# Substitutions in a minibinder directed at an Mss4-like protein

The site on this Mss4-like protein from Rhabditida posed a problem of mixed chemistry. A binder had to accommodate the target's acidic side chains (Asp87, Asp91, Asp108 and Glu110) and exposed backbone groups, which are costly to strip of water, alongside the nonpolar surfaces of Leu88, Trp95 and Met105.

Target sequence: MFFSIAGKTINDACSNGCEKTPKEGLLNSNRKNQKQIVCKRCRSLIFPNNVVGYIENVPFDLKKMSVGGAEKLPTEKVTWWWHTESDLDFDTVGWQTVDAKKVLMCGDCEFGPFGWRTADCKKFYVAVERVEHI

Starting binder sequence: NSEKERLIIIERLFKKAAHMLAWYVKHNDEEALEVARRIFKLLIKYVKNPEELEKIKERLKEVRGIEKSVAENFLKEFEQ

Co-folded model of the target and the binder:
């Protein structure tokens, strides 16, 4: 998921001008999401601005995105996430059990997986590259 | 301002609870049902009187994706 821009440090979740790291364009002064986070397919609000934190170096394999998550699609490793410890932070969310793991998808249109959660429902991770920031 | 803030909180909690209950209906996901219960219980703390609560309960029965009988069964836990 990472690439280099102009020979600088790489990993671009902010495709339109982040030269150092993806998170510089994504975080406000409170180290929370600067922009609203919405579903790429139906545009339903997932998080308002200033709600969730950012975490990296947490690897998890997610299938490529589709509606409903039922298709046999290749997985890819994702290592950086929007992160929260409260399901109340989501404006929309759904989840599905896949191979004993809990993956997240849009609660309105079921486009996903865009993330994962722990089995105890206490930690939630949303892939920066699988959502839209507006 | 204080009343406006209360109504905003109620609306956000209502939408979240309805979302989770609809998810339960579609996927038979008992965890989603428990989340919906927890959120609705929290919502009730912001309600001023029984008449306001009854209007919210009637609204839940009209949500797309939630069968009326499912909403009625869900709401039994919150009867006074």
């Amino acid at each position: 998921m990472f690439f280099s821009i102009a020979g600088k440090t790489i990993n671009d979740a902010c495709s339109n001008g982040c030269e150092k790291t993806p998170k510089e364009g994504l975080l406000n002064s409170n180290r929370k999401n600067q922009k609203q986070i919405v579903c790429k397919r139906c545009r339903s609000l997932i998080f308002p601005n200033n709600v969730v934190g950012y975490i990296e170096n947490v690897p998890f394999d997610l299938k490529k995105m589709s509606v409903g998550g039922a298709e046999k699609l290749p997985t890819e490793k994702v290592t950086w996430w929007w992160h929260t410890e409260s399901d109340l932070d989501f404006d929309t969310v759904g989840w599905q059990t896949v191979d004993a793991k809990k993956v997240l998808m849009c609660g309105d249109c079921e486009f996903g997986p865009f993330g994962w959660r722990t089995a105890d429902c206490k930690k939630f991770y949303v892939a920066v590259e699988r959502v839209e920031h507006i | 301002n204080s009343e406006k803030e209360r109504l905003i909180i109620i609306e956000r909690l209502f939408k979240k609870a309805a979302h989770m209950l609809a998810w339960y209906v579609k996927h038979n996901d008992e965890e989603a049902l428990e989340v919906a219960r927890r959120i609705f219980k929290l919502l009730i703390k912001y309600v001023k009187n029984p008449e306001e609560l009854e209007k919210i309960k009637e609204r839940l029965k009209e949500v797309r994706g939630i069968e009326k009988s499912v909403a009625e069964n869900f709401l039994k836990e919150f009867e006074q």

The 80-residue binder faced the site with its first two helices and the loop between them. Each variant was made from, and compared with, the best design so far, called the incumbent, and every substitution was in the binder. All structures and changes in binding described here were predicted by computation, and none was measured.

(1) Met20Arg/Ala32Ile was predicted to boost binding and became the incumbent. In helix 1, Met20 had rested against target Val93 and Trp95, whereas arginine hydrogen-bonded to the backbone of Asp87, Phe90 and Asp91 and lay against Phe90. In helix 2, isoleucine packed against target Trp95, which alanine had only grazed. Binder Lys16 gave up its salt bridge to target Asp91. Both substitutions plausibly fitted the surface better, but their contributions were not separated here.

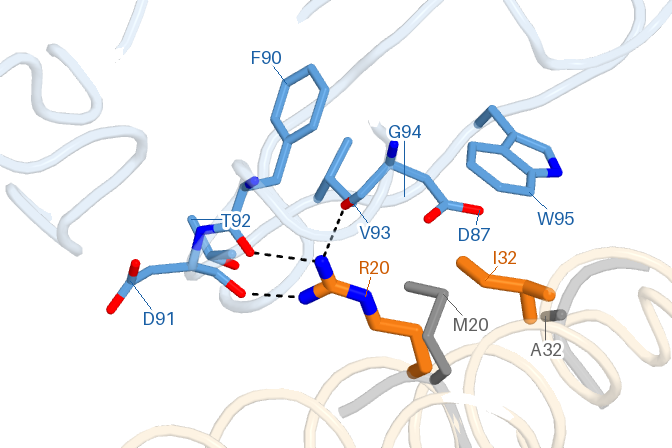
Met20Arg/Ala32Ile near target Asp87, Phe90, Asp91 and Trp95, with old side chains in gray, new ones in orange and target residues in blue. Dashes in these pictures mark polar contacts in a single prediction; the text follows the consensus of the predictions, so the two can differ.

(2) Arg20Leu ranked worse and was discarded. Leucine made only glancing contact with target Val93, and the hydrogen bonds to the target backbone disappeared. Binder Lys16 recovered its bonds to target Phe90 and Asp91 without making up the difference. This suggested that position 20 benefited from a long hydrogen-bond donor able to reach backbone carbonyls.

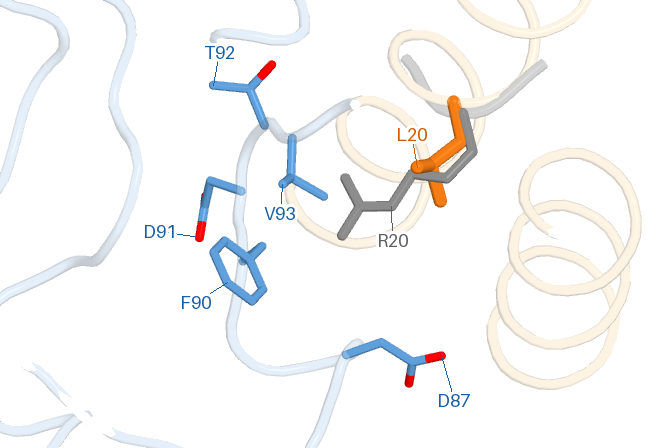
Arg20Leu beside target Asp87, Phe90, Asp91 and Val93.

(3) Lys26Arg/Val35Ile ranked better, and both substitutions were carried forward. Late in helix 1, arginine kept the salt bridge that lysine had made with target Glu110 and added a hydrogen bond to the Gly107 backbone, as its broad guanidinium group allows. In helix 2, Ile35 touched target Asp87 and Trp95, just as valine had. The gain came despite the loss of a salt bridge between binder Glu31 and target Lys102, and of the hydrogen bond from binder Trp23 to the target Trp95 backbone.

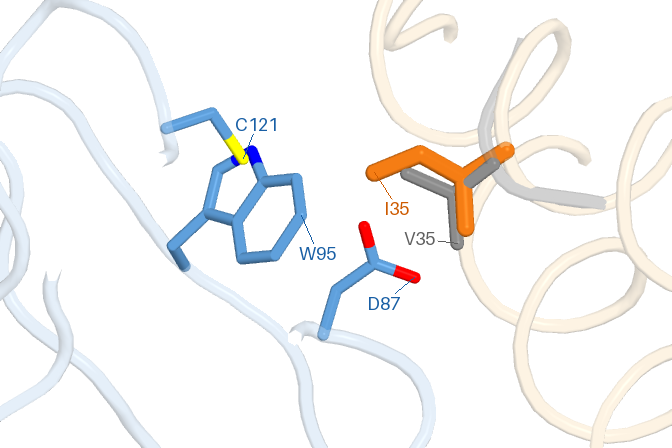
Val35Ile with target Asp87, Trp95 and Cys121.

(4) Trp23Tyr was predicted to diminish binding and was not kept. From helix 1, the indole had spanned target Gly94, Trp95, Met105, Gly107 and Glu110. Tyrosine hydrogen-bonded to the Trp95 backbone but packed only against the glycines. Its ring may have occupied the space without matching the surface as the indole did.

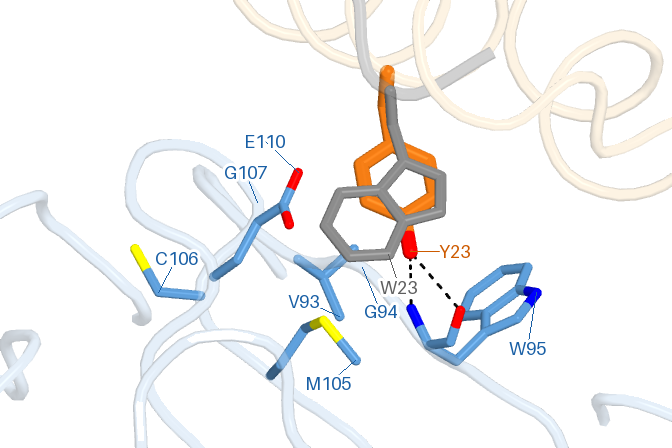
Trp23Tyr among target Gly94, Trp95, Met105 and Gly107.

(5) With His19Val the design ranked better, giving a new incumbent. This helix 1 histidine had touched target Thr92 and hydrogen-bonded to Asp108 and the Asp91 backbone. Valine gave up those bonds and nestled against Thr92, Gly107 and Asp108. A compact nonpolar group apparently suited these target loops, perhaps because histidine's hydrogen bonds did little to repay the cost of shedding water.

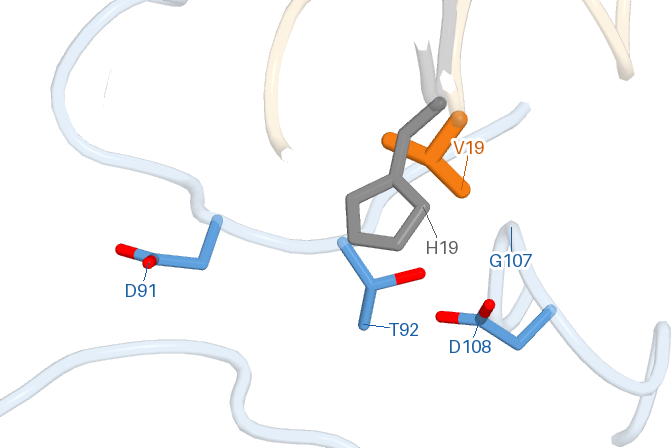
His19Val against target Asp91, Thr92, Gly107 and Asp108.

(6) Trp23Arg/Arg26Tyr ranked far worse. Arg23 paired with target Glu110 and bonded to the Trp95 backbone, but retained only Gly94 from the indole's broad footprint. Tyr26 found no lasting partner, so the links from that position to target Gly107 and Glu110 were lost. Moving the positive charge along helix 1 evidently did not replace what the original pair had supplied.

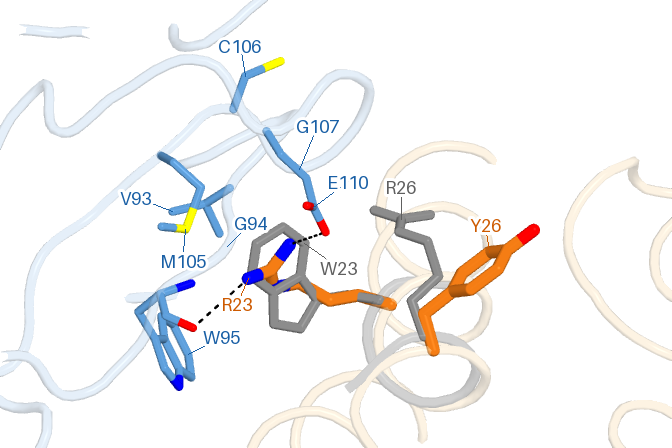
Trp23Arg/Arg26Tyr near target Gly94, Trp95, Gly107 and Glu110.

(7) Arg12Gln/Lys16Met left predicted binding about the same, and the incumbent stood. Earlier in helix 1, glutamine replaced the salt bridge from Arg12 to target Asp91 with a hydrogen bond. Methionine lay against target Leu88 and Asp91 without lysine's bond to the Leu88 backbone. Positive charge at this end of the interface therefore seemed dispensable.

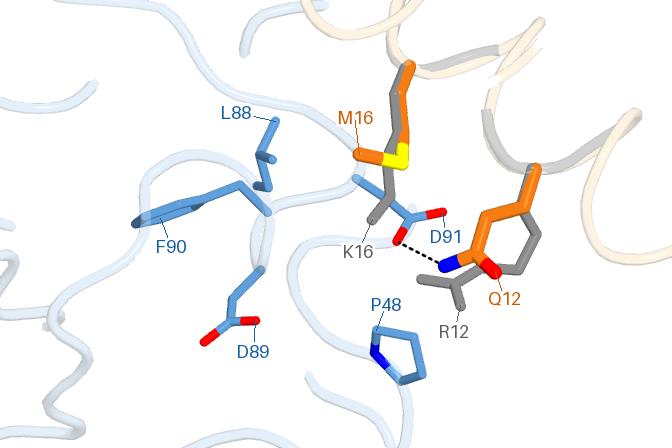
Arg12Gln/Lys16Met beside target Leu88, Phe90 and Asp91.

(8) Arg26Thr/Ile32Tyr was predicted to diminish binding sharply. The short threonine lost arginine's hold on target Gly107 and Glu110, and neighboring binder His27 lost its hydrogen bond to Glu110. Tyr32 kept contact with target Trp95, bonded to its backbone and also reached Gly94. The losses around position 26 offered the simpler explanation, although a penalty for the bulkier residue at 32 could not be excluded.

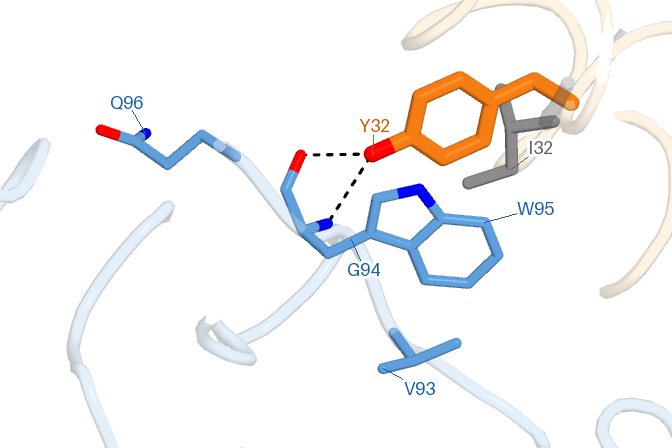
Ile32Tyr with target Val93, Gly94, Trp95 and Gln96.

(9) Arg12Lys ranked about level with the incumbent and was not adopted. Lysine preserved the charge but made no persistent target contact. Binder Lys16, a helical turn away, took over the salt bridge to target Asp91, which may have offset any cost.

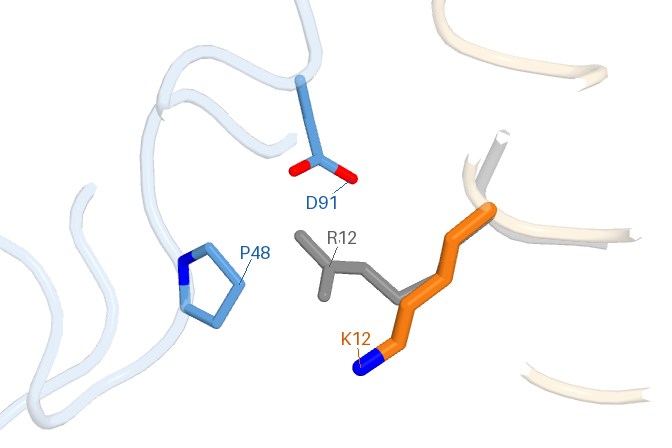
Arg12Lys near target Pro48 and Asp91.

(10) The Arg20Tyr/Trp23His variant ranked far worse. Tyr20 bonded to the backbone of target Asp87 and touched Val93 and Trp95, but lacked arginine's bonds to Phe90 and Asp91. His23 stayed on target Gly94 and Trp95, bonding to the latter's backbone, while losing Met105, Gly107 and Glu110. The result agreed with the earlier preference for Arg20, though either substitution could have contributed.

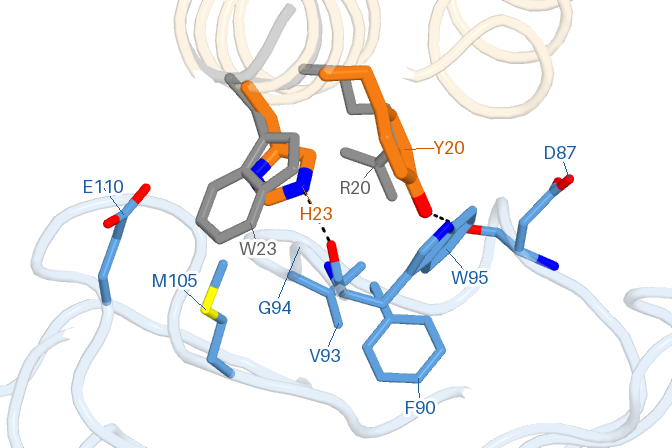
Arg20Tyr/Trp23His among target Asp87, Phe90, Trp95 and Met105.

(11) Reverting helix 2's position 35 through Ile35Val made no appreciable difference to predicted binding, so isoleucine stayed. Both side chains contacted target Asp87 and Trp95, and with valine, binder Trp23 regained its bond to the target Trp95 backbone. The extra methylene seemed to add little, which pointed to Lys26Arg as the likelier source of the gain in variant 3.

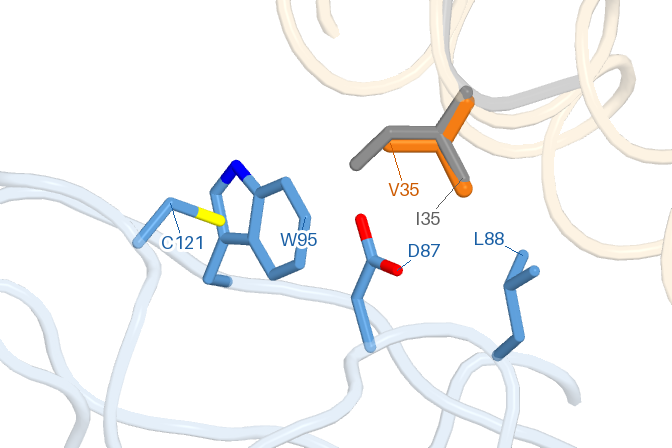
Ile35Val beside target Asp87, Leu88 and Trp95.

(12) Trp23Arg/Ile35Lys was predicted to diminish binding greatly. The binder could not be placed reliably on the target, so no contacts were available to explain the result. Both substitutions put charges where nonpolar groups had flanked target Trp95, a possible liability even at an acidic site.

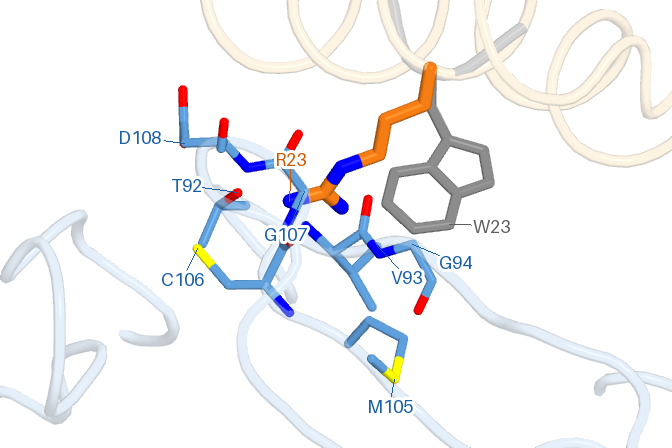
Trp23Arg, laid onto the earlier design's pose, with target Gly94, Met105 and Gly107.

(13) Trp23Ser ranked about the same as the incumbent, which was retained. Serine hydrogen-bonded to the backbone of target Trp95 but gave up all of the indole's packing. Binder Arg26, His27 and Asp29 gained packing against target Glu110, Gln96 and Trp95, respectively, and may have compensated. Since serine was tolerated where tyrosine was not, lost contact area alone could not explain the behavior of position 23.

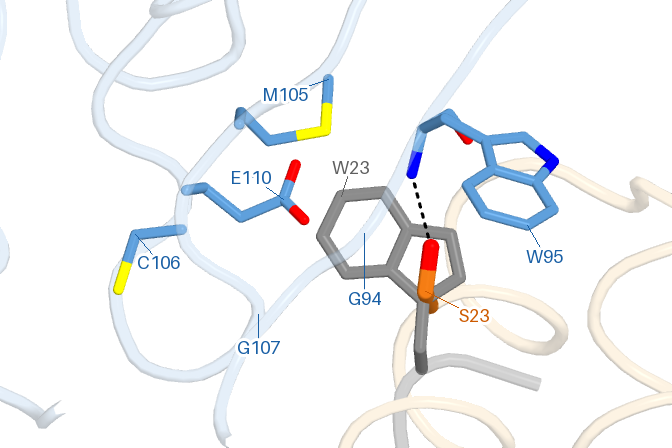
Trp23Ser near target Gly94, Trp95, Met105 and Glu110.

(14) For Trp23Arg/Ile32Ser, the ranking was far worse. Arg23 again traded most of the indole's packing for a salt bridge to target Glu110 and a bond to the Trp95 backbone. Ser32 scarcely reached Trp95, and binder Glu31 switched from packing against it to hydrogen bonding. Uncovering this target ring may have been costly, but that effect could not be separated from the arginine's.

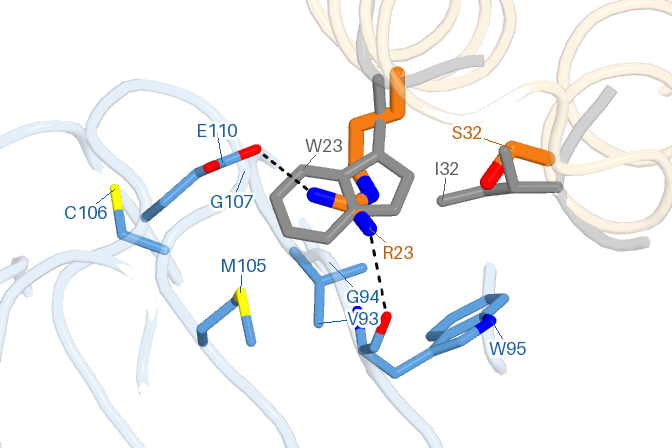
Trp23Arg/Ile32Ser around target Gly94, Trp95 and Glu110.

(15) Arg12Leu left the ranking essentially unchanged and was not carried forward. Leucine did not engage the target, while binder Lys16 picked up the salt bridge to target Asp91 and a hydrogen bond to the Phe90 backbone. Position 12 thus appeared not to need even a polar side chain.

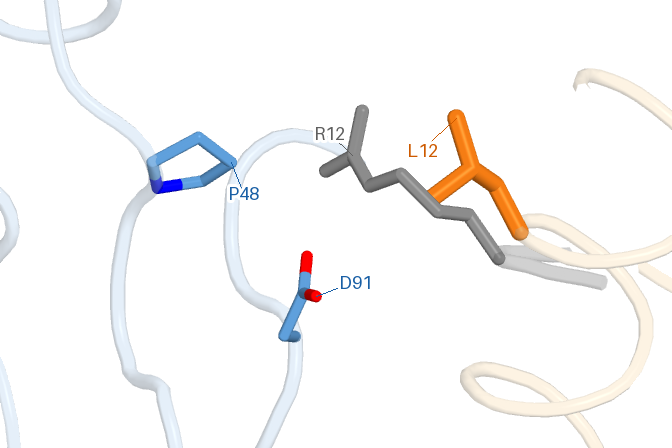
Arg12Leu with target Pro48 and Asp91.

(16) Lys4Ala/Val19His was predicted to diminish binding. Position 4, near the start of helix 1, had no stable target contact with either side chain. His19 restored the hydrogen bond to target Asp108 and still touched Thr92, but lost valine's packing against Gly107 and Asp108. This mirrored variant 5 and made the reversion the probable cause, although an indirect effect of Ala4 remained possible.

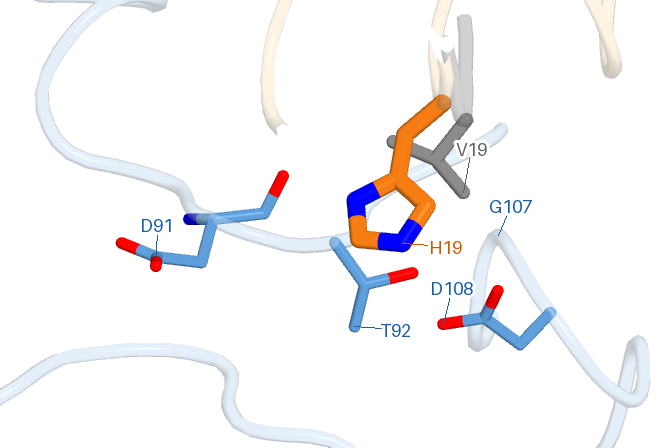
Val19His against target Thr92, Gly107 and Asp108.

(17) Lys16Arg/Glu31Trp ranked worse than the incumbent. Arg16 kept lysine's contacts and added a salt bridge to target Asp91. In helix 2, Trp31 lay against target Trp95, Asp120 and Cys121 but could not reproduce glutamate's salt bridge to Arg117. Losing that charge pair was a plausible cause, though neither substitution was tested alone and binder Val19 also slipped off target Thr92.

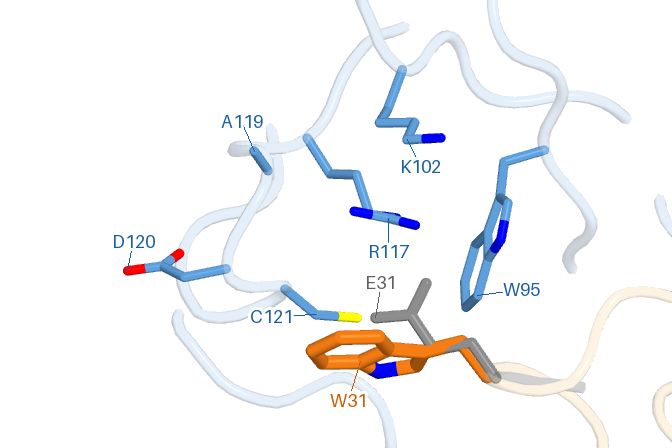
Glu31Trp among target Trp95, Arg117, Asp120 and Cys121.

(18) Arg26His/Asp29Trp ranked far worse. No dependable model of the complex emerged, leaving the new contacts unknown. In the incumbent, Arg26 had held target Gly107 and Glu110, and Asp29 in the binder's loop had hydrogen-bonded to target Trp95. A shorter, largely neutral histidine and a bulky indole could each have disturbed that arrangement.

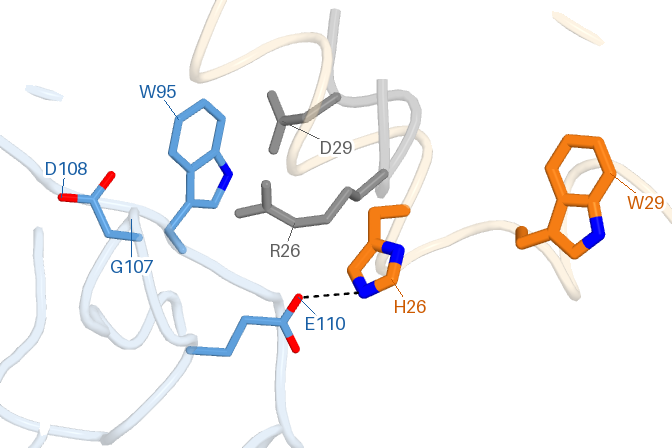
Arg26His/Asp29Trp near target Trp95, Gly107 and Glu110.

(19) Arg12Ile/His27Phe was predicted to leave binding much as it was, and neither substitution was kept. Ile12 lost contact with target Asp91, and binder Lys16 again supplied the salt bridge. At the end of helix 1, Phe27 leaned on target Glu110 as histidine had, but without the hydrogen bond, suggesting that this bond mattered little.

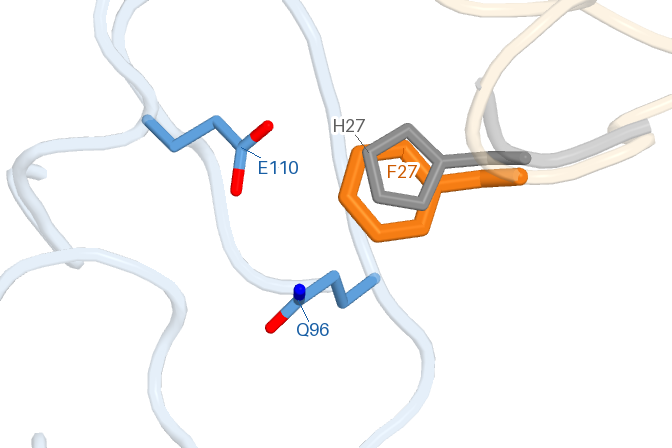
His27Phe beside target Gln96 and Glu110.

The best design overall was variant 5, which carried His19Val/Met20Arg/Lys26Arg/Ala32Ile/Val35Ile. It ranked far better than the starting design, and its interface was predicted with confidence.

Final binder sequence: NSEKERLIIIERLFKKAAVRLAWYVRHNDEEILEIARRIFKLLIKYVKNPEELEKIKERLKEVRGIEKSVAENFLKEFEQ

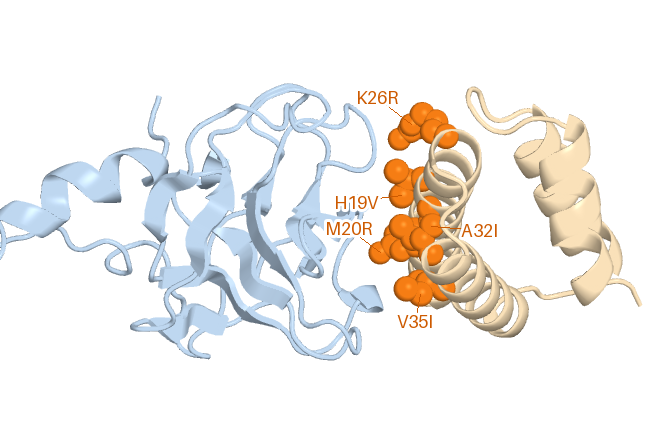
The final complex, with the target in pale blue, the binder in pale orange and side chains that differ from the start as orange spheres.

Taken together, the predictions favored arginines that could reach the target's backbone: binder Arg20 at target Asp87, Phe90 and Asp91 and, on less direct evidence, binder Arg26 at target Gly107, where it also paired with Glu110. Around them, they favored compact nonpolar residues, with valine at 19 against the target loops and either isoleucine or valine at 35. Isoleucine at 32 on target Trp95 and glutamate at 31 opposite target Arg117 also appeared useful, although both were changed only alongside other positions. Position 23 accepted tryptophan or serine, position 12 was permissive, and methionine at 16 and phenylalanine at 27 were tolerated in the pairs tested.

The predictions disfavored leucine at 20, tyrosine at 23 and histidine at 19. Every paired substitution that removed Arg26 or introduced Arg23 ranked far worse. Despite the site's acidity, positive charge and extra hydrogen bonds were not rewarded everywhere, and the preferred binder combined well-placed donors at 20 and 26 with close nonpolar packing beside them.